Scientist: The target is the HTH-type transcriptional repressor YvoA.

Target sequence: MMGEAPDSRVPRYRELSDQIARQIEDGDLAPGAALPPERTLAELHGVSRVTVRKAMETLSGRGLIEQRRGAGTFVSKRVSQPLSVLTSFSEDVAARGMVAKSRLVHSGVGRASPEEVIGLGLAPGHPVTRIIRLRSADGQPLALEAATVLNVALPDPSLASDSLYATLAERGMRPVRAVQRLTAIAIDAYAAGLLEVEPGAPALLITRIGYTAEDRAVEFTRSTFRGDRWDFVAELS

Starting minibinder sequence: MKKIRLGDILIEMKYSEDLNEPAFIEAILTFHFEADDGKKYEVKYYDKDGHLTWSKLKKYFKEALKEVKEHGEKYEVDELKI

Computed backbone of the complex, before any changes:
Amino acid sequence: MMGEAPDSRVPRYRELSDQIARQIEDGDLAPGAALPPERTLAELHGVSRVTVRKAMETLSGRGLIEQRRGAGTFVSKRVSQPLSVLTSFSEDVAARGMVAKSRLVHSGVGRASPEEVIGLGLAPGHPVTRIIRLRSADGQPLALEAATVLNVALPDPSLASDSLYATLAERGMRPVRAVQRLTAIAIDAYAAGLLEVEPGAPALLITRIGYTAEDRAVEFTRSTFRGDRWDFVAELS
Amino acid sequence: MKKIRLGDILIEMKYSEDLNEPAFIEAILTFHFEADDGKKYEVKYYDKDGHLTWSKLKKYFKEALKEVKEHGEKYEVDELKI
Repeated sequence: MMGEAPDSRVPRYRELSDQIARQIEDGDLAPGAALPPERTLAELHGVSRVTVRKAMETLSGRGLIEQRRGAGTFVSKRVSQPLSVLTSFSEDVAARGMVAKSRLVHSGVGRASPEEVIGLGLAPGHPVTRIIRLRSADGQPLALEAATVLNVALPDPSLASDSLYATLAERGMRPVRAVQRLTAIAIDAYAAGLLEVEPGAPALLITRIGYTAEDRAVEFTRSTFRGDRWDFVAELS
Repeated sequence: MKKIRLGDILIEMKYSEDLNEPAFIEAILTFHFEADDGKKYEVKYYDKDGHLTWSKLKKYFKEALKEVKEHGEKYEVDELKI
């Protein structure tokens, strides 16, 4: 009599994983907290246990949850993303109904520039590895992220995942402390071209220095965010 | 008439040194403001969530700006820390 087919445009497991990711992002599910059992999640959300399993696999693949043998599923305590205020950039974009995408602009090994020398406390010309990514939402560029790490921390830039800190952790050089500075700037010509704005347009600059447990600076990242896409930057004027 | 500008935001993030099971300890957010009369302000927040989102950062900023506008003398500093 009354029958409704589910909307198949967005898979049910993706809707569920996105909802749980937002709960983690909002703090409703704290780091280290246990998730309800899969049966309970299926009942709460009106979906099959197969759908819940797929959602959990998706969240686990994003580093947001982890299985503990014999104890259940937990919100990850590990830093699954960079130690930056922007670890949830993709989730914030998704909360606005957009699809986040990253494009590799440049990767390579080189010698530290003066700015990198100062940021990382290096001798001039010290070897470094650089990874520059353009982050976009729905085909619109939003941020240019330029990460520089000690060359010894990442000798082959092709080995970097989307999570730089996860990559550094695999090499035993995970940062355990970071200092970030957020300022308003006028976008330079290079960043303006990639971000598809006029040179001089307002932007948010985030600089980060990540330090290991031995207090060694291993990462210096400059991220430039378009000011016209983030209400937060407009309030800086 | 008085314009208050954000100078910068400093965010210090700290994790436990247990590399096998690191746990988030805290983020300390420091908002520095400057008025066109030369007065400077500093507002601090502590966040223990482990995920500092853009949404939370915007909320902290708006609260900090409101505090400075309404209760600025409480947050006034002689100089921003070097």

Colleague: All structures and outcomes here are computed predictions, with no experimental confirmation.

Scientist: Binder Met13 touches target Leu83 and Ser84 and pairs backbones with Ala178. Does p.Met13Tyr reduce predicted binding?

Colleague: No, it holds. Tyrosine adds contact with target Ala178 and Gln180 and a hydrogen bond to Ser84's backbone, without evident benefit. The starting design stays.

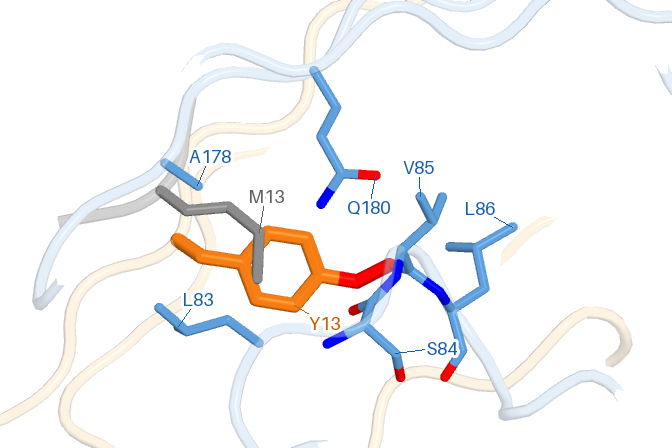
Binder p.Met13Tyr, with the old side chain gray, the new one orange, and target residues including Ser84 and Gln180 blue. Here and below, any dashes link polar atoms that lie close in one sampled model; some don't hold up in repeat predictions, and the text doesn't count them.

Scientist: Binder Ile9, in the first strand, rests against target Leu182 and Phe232. Is predicted binding worse or better with p.Ile9Met?

Colleague: Worse. Methionine keeps both contacts and the backbone bond to target Leu182, so isoleucine's stiffer, branched shape may simply fit better.

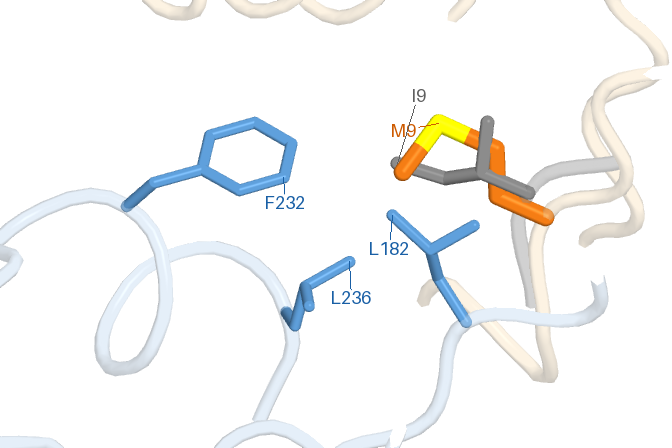
Binder p.Ile9Met beside target Leu182 and Phe232.

Scientist: Binder Leu10 touches target Val179, while the binder's helical Lys58 meets target Phe232 near the like-charged Arg96. What's the predicted effect of p.Leu10Val with p.Lys58Arg?

Colleague: Neutral. Valine meets target Arg181 and arginine forms a salt bridge with Glu235, perhaps just offsetting the contacts they give up.

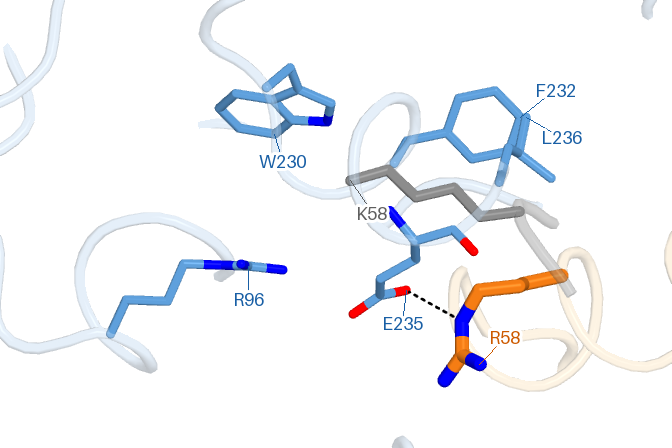
Binder p.Lys58Arg near target Arg96, Phe232 and Glu235.

Scientist: Binder Ala27, in the second strand, has no steady target contact; helical Phe61 touches target Phe232 and Glu235. Tell me whether p.Ala27Pro with p.Phe61Leu leaves predicted binding better or worse than the best design so far.

Colleague: Worse. Leucine retains only target Phe232, and proline gains no partner. The lost ring or a strand disturbed by proline could be responsible.

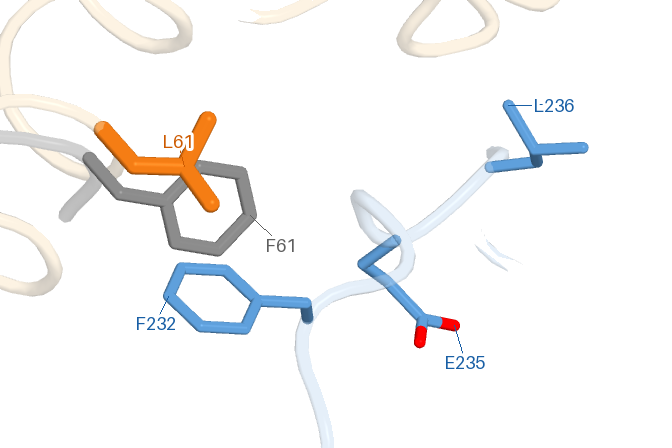
Binder p.Phe61Leu beside target Phe232 and Glu235.

Scientist: Binder Arg5 lacks a steady target partner, and loop residue Leu19 grazes target Arg174. Does p.Arg5Ile with p.Leu19Trp reduce modelled binding?

Colleague: No, it holds. Tryptophan leans on target Arg174 while isoleucine stays unengaged, suggesting that extra bulk in this loop offers little.

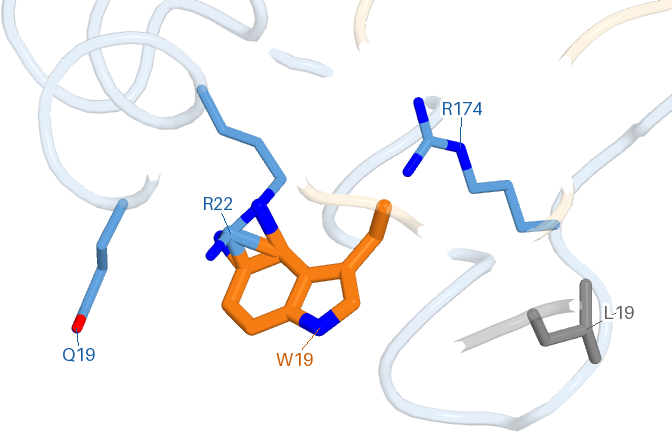
Binder p.Leu19Trp near target Arg174, with the old binder overlaid on the new pose.

Scientist: Binder Tyr15 touches target Leu83 and pairs backbones with Val176. Is predicted binding worse or better with p.Tyr15Leu?

Colleague: Better, and it carries forward. The binder shifts, and leucine keeps the backbone bond while nestling among target Tyr165, Pro175, Val176, Arg177 and Ala178. A compact hydrophobic side chain probably fits this largely nonpolar patch more easily than tyrosine's ring.

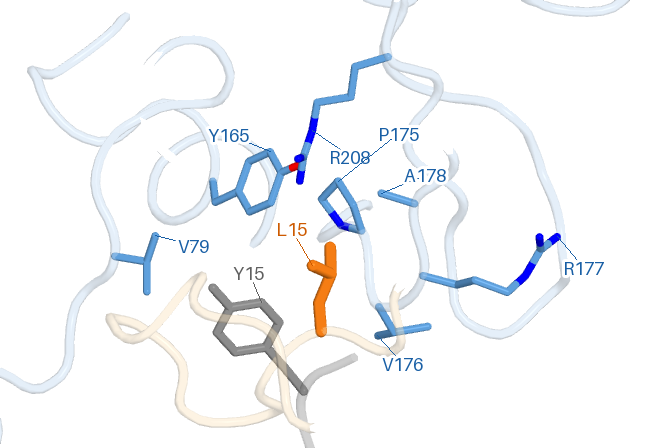
Binder p.Tyr15Leu among target Tyr165, Pro175, Val176 and Ala178.

Scientist: Binder Asp18, in the loop, brushes target Arg174, and the binder's helical Leu57 just reaches target Leu182. What's the predicted effect of p.Asp18Ser with p.Leu57Phe?

Colleague: Negative. Serine makes a backbone hydrogen bond with target Arg174, and phenylalanine meets Leu182 and Phe232. But binder Leu15, Ser16 and Leu19 lose contacts, so the accompanying shift may cost more than it gains.

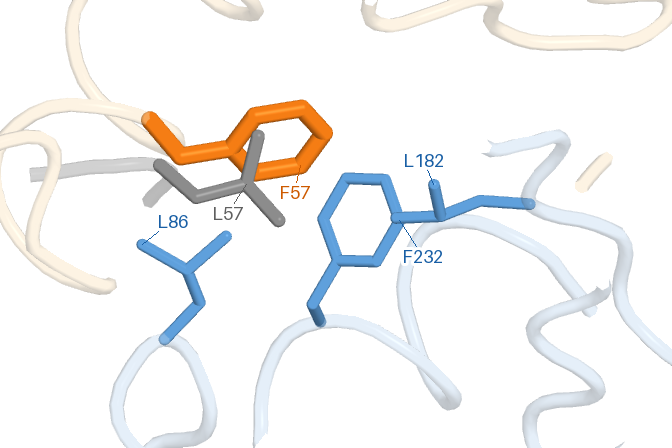
Binder p.Leu57Phe beside target Leu182 and Phe232.

Scientist: Binder Trp54, in the helix, lies against target Leu204, Trp230 and Phe232. Tell me whether p.Trp54Leu leaves predicted binding better or worse.

Colleague: Neither; it looks about equal. Leucine keeps target Trp230 and gains contact and a backbone hydrogen bond with Ser88, which may compensate for its smaller surface.

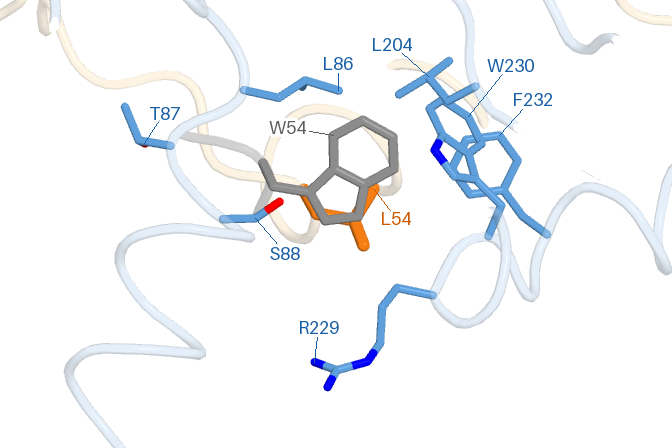
Binder p.Trp54Leu near target Ser88, Leu204 and Trp230.

Scientist: Binder Met13 now touches target Ala178 and Gln180, and binder Ser16 has a backbone hydrogen bond with target Arg174. Does p.Met13Glu with p.Ser16Asp reduce predicted binding?

Colleague: No, it holds. Glutamate hydrogen-bonds to target Gln180 and forms a salt bridge with Arg208, while aspartate disengages. The gains and losses may cancel.

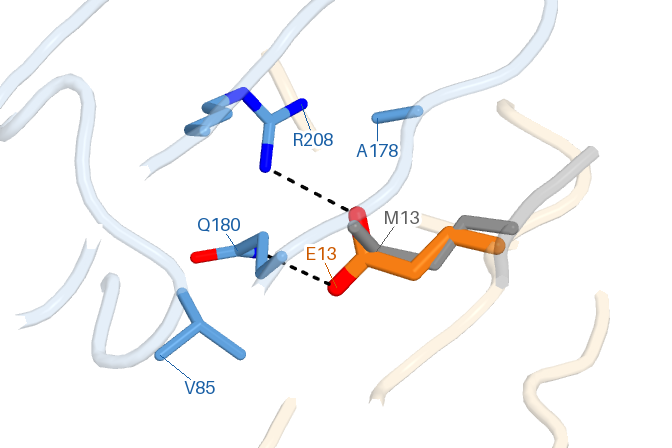
Binder p.Met13Glu beside target Gln180 and Arg208.

Scientist: Binder Gly7 skims target Thr183, and Asp47, in the binder's third strand, has no steady target contact. Is predicted binding worse or better with p.Gly7Val plus p.Asp47Tyr?

Colleague: Better, so both join the best design so far. Their own contacts hardly explain it: valine only grazes target Thr183 and Leu236, and tyrosine finds no partner. The benefit may be indirect, since binder Leu6 now reaches target Glu235 and binder Trp54 reaches target Leu182.

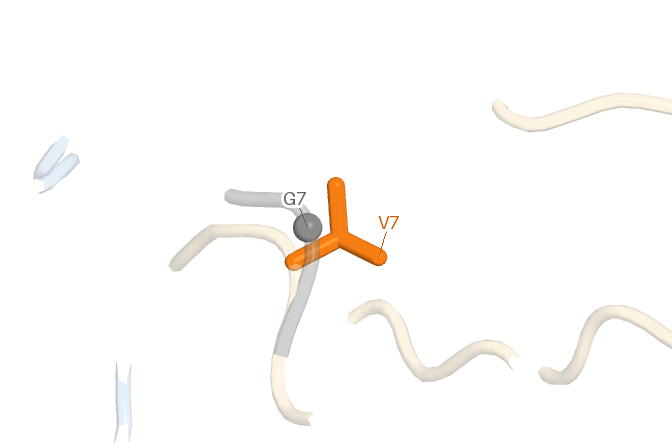
Binder p.Gly7Val, with no target residue close enough to draw.

Scientist: Binder Leu19 rests on target Ala169 and Arg174. What's the predicted effect of p.Leu19Gln?

Colleague: Neutral. Glutamine trades that packing for a backbone hydrogen bond with target Arg174, so this loop position seems to tolerate polarity.

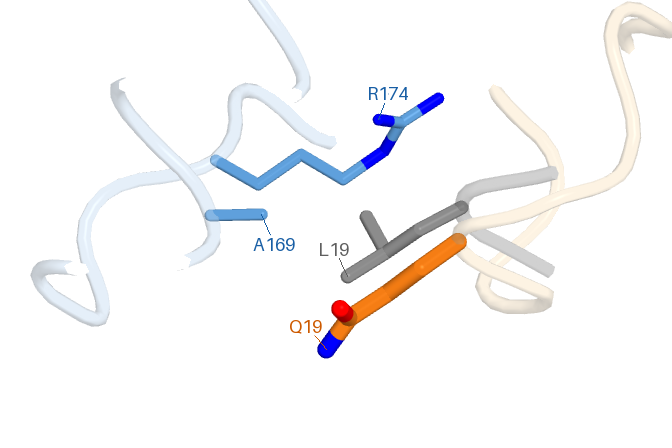
Binder p.Leu19Gln near target Ala169 and Arg174, with the old binder overlaid on the new pose.

Scientist: Binder Leu6 touches target Glu235 and Leu236, and Leu52, in a binder loop, touches target Leu86. Tell me whether p.Leu6Ile with p.Leu52Val leaves modelled binding better or worse.

Colleague: Worse. Isoleucine keeps only target Leu236, valine loses Leu86, and binder Ile9 and Trp54 lose their packing against target Leu182. Leucine's shape and reach may matter at either position.

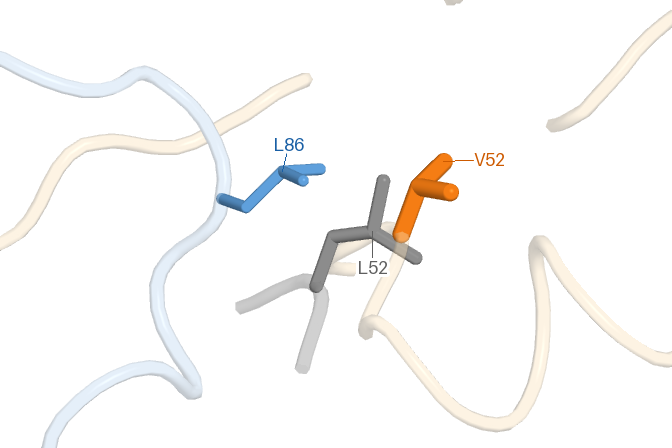
Binder p.Leu52Val beside target Leu86.

Scientist: Binder Ile11 pairs backbones with target Gln180 and touches Leu182. Does p.Ile11Gln reduce predicted binding?

Colleague: Yes, it reduces it. Glutamine keeps the pairing and adds a hydrogen bond to target Gln180, but loses Leu182. A flexible polar side chain probably substitutes poorly for a branched hydrophobic one here.

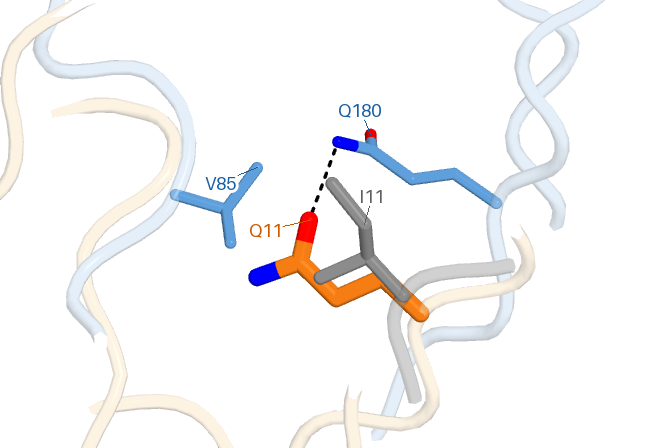
Binder p.Ile11Gln near target Val85 and Gln180, with the old binder overlaid on the new pose.

Scientist: Binder loop residues Asn20 and Thr53 make no lasting target contact. Is predicted binding worse or better with p.Asn20Trp plus p.Thr53Asn?

Colleague: Neither; it is about unchanged. Tryptophan reaches target Ser163 and asparagine reaches Thr87, but resting against these small polar residues may contribute little.

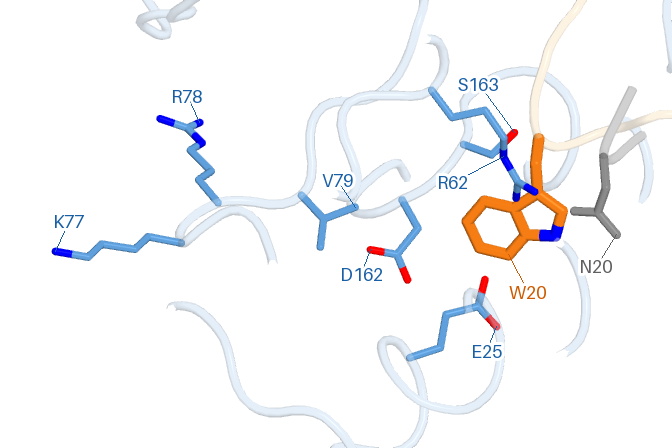
Binder p.Asn20Trp near target Asp162 and Ser163.

Scientist: Binder Met13 touches target Ala178 and Gln180, and binder Leu15 fills the patch around target Tyr165. What's the predicted effect of p.Met13Gly with p.Leu15Pro?

Colleague: Neutral. Glycine keeps only its backbone bond. Proline, lacking an amide hydrogen, loses the bond to target Val176 but stays in the patch. Binder Leu19, Pro22 and Phe24 gain contacts that may compensate.

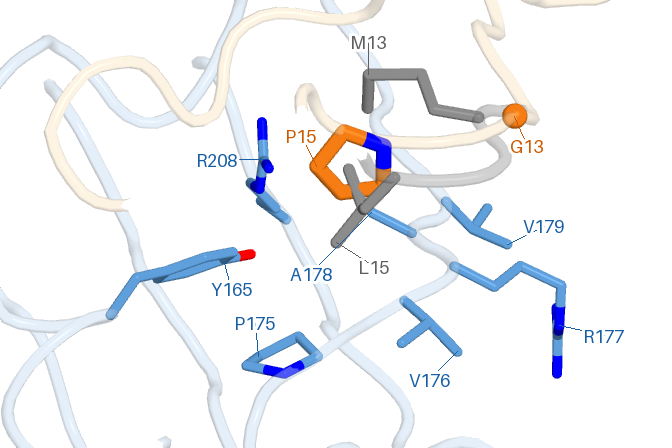
Binder p.Met13Gly and p.Leu15Pro beside target Tyr165, Val176 and Ala178.

Scientist: Binder Leu15 still occupies that patch, and Ile9 lies against target Leu182 and Phe232. Tell me whether p.Ile9Ser with p.Leu15Val leaves predicted binding better or worse than the best design so far.

Colleague: Far worse. Both backbone bonds survive, but serine loses the hydrophobic contacts and valine reaches only target Val176. Strand pairing seems to need side-chain packing alongside it, though the two replacements' shares cannot be separated.

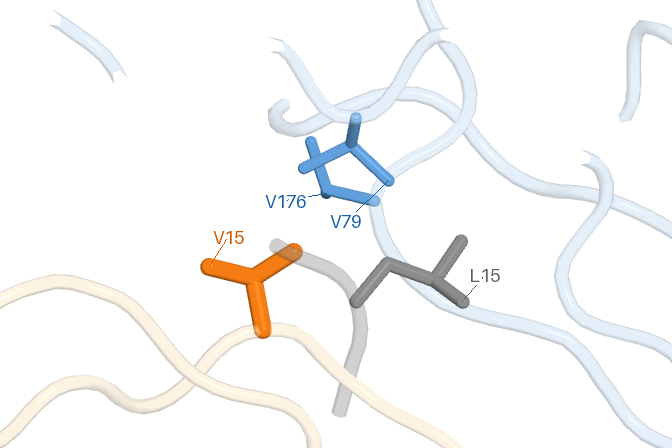
Binder p.Leu15Val near target Val79 and Val176, with the old binder overlaid on the new pose.

Scientist: Binder Met13 still touches target Ala178 and Gln180, while Glu21, in the binder's loop, has no steady target partner. Does p.Met13Gly with p.Glu21Met reduce predicted binding?

Colleague: No, it increases it, and both carry forward. Glycine keeps the backbone bond to target Ala178, and the new methionine meets Thr87. Binder Leu19 and Pro22 settle against target Tyr165. Glycine may make room for the loop, but its pairing with p.Leu15Pro is neutral, and neither replacement earns the credit alone.

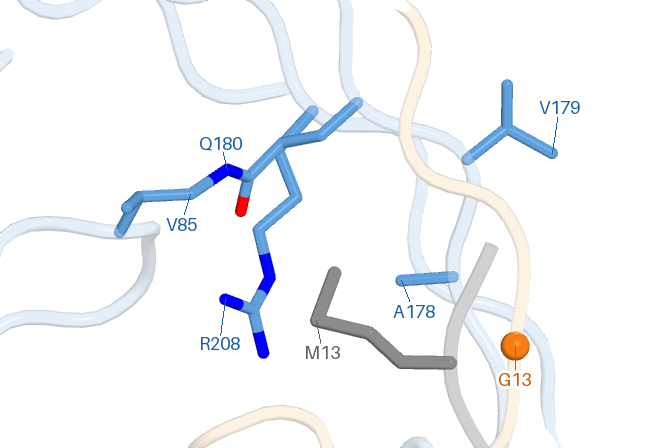
Binder p.Met13Gly beside target Ala178, Gln180 and Arg208.

Scientist: Binder Ile11 now only pairs backbones with target Gln180, and binder Asn20 brushes target Gln81 and Ser163. Is predicted binding worse or better with p.Ile11Met plus p.Asn20Ile?

Colleague: Worse. Methionine gains packing against target Gln180 and Leu182, but the new isoleucine disengages, and binder Leu19 loses target Ser163, Ala166 and Ala169. The loosened loop may outweigh the gain.

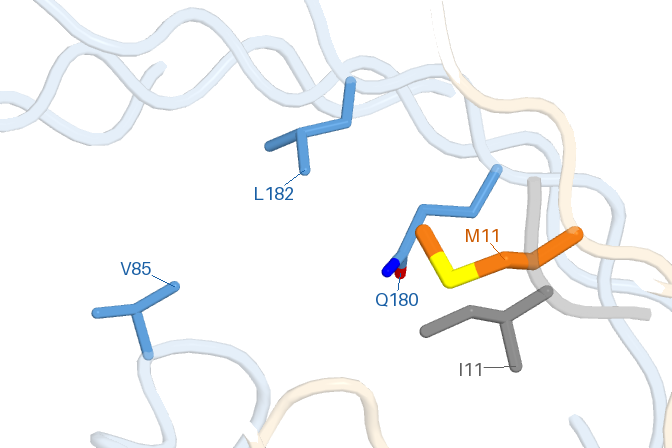
Binder p.Ile11Met beside target Val85, Gln180 and Leu182.

Scientist: Which design ranks best overall?

Colleague: The one carrying p.Gly7Val, p.Met13Gly, p.Tyr15Leu, p.Glu21Met and p.Asp47Tyr. It is predicted to bind far better than the start, with a confidently modelled interface.

Final sequence: MKKIRLVDILIEGKLSEDLNMPAFIEAILTFHFEADDGKKYEVKYYYKDGHLTWSKLKKYFKEALKEVKEHGEKYEVDELKI

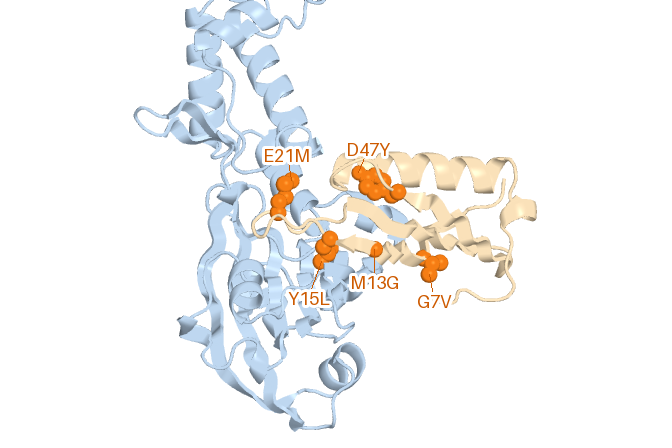
The final complex, with the target pale blue, the binder pale orange, and side chains that differ from the start as orange spheres.

Scientist: What does this target want from a binder?

Colleague: The predictions favor a strand whose positions 9, 11, 13 and 15 pair backbones with target Leu182, Gln180, Ala178 and Val176, respectively. They favor isoleucine at binder positions 9 and 11, and leucine at 15 for the patch around target Tyr165. Binder position 13 tolerates varied chemistry, with glycine doing well alongside Met21; Val7 and Tyr47 are likewise favored as a pair.

Binder Leu6 and the helix residues Trp54, Leu57 and Phe61 supply hydrophobic cover around target Phe232, though leucine also serves at 54. Binder Asp8 and Lys58 add salt bridges to target Arg181 and Asp231.

The predictions argue against methionine at binder position 9 and glutamine at 11. Less certainly, because the replacements come in pairs, they disfavor shrinking the hydrophobic side chains at 9, 15, 52 or 61, or enlarging the one at 57.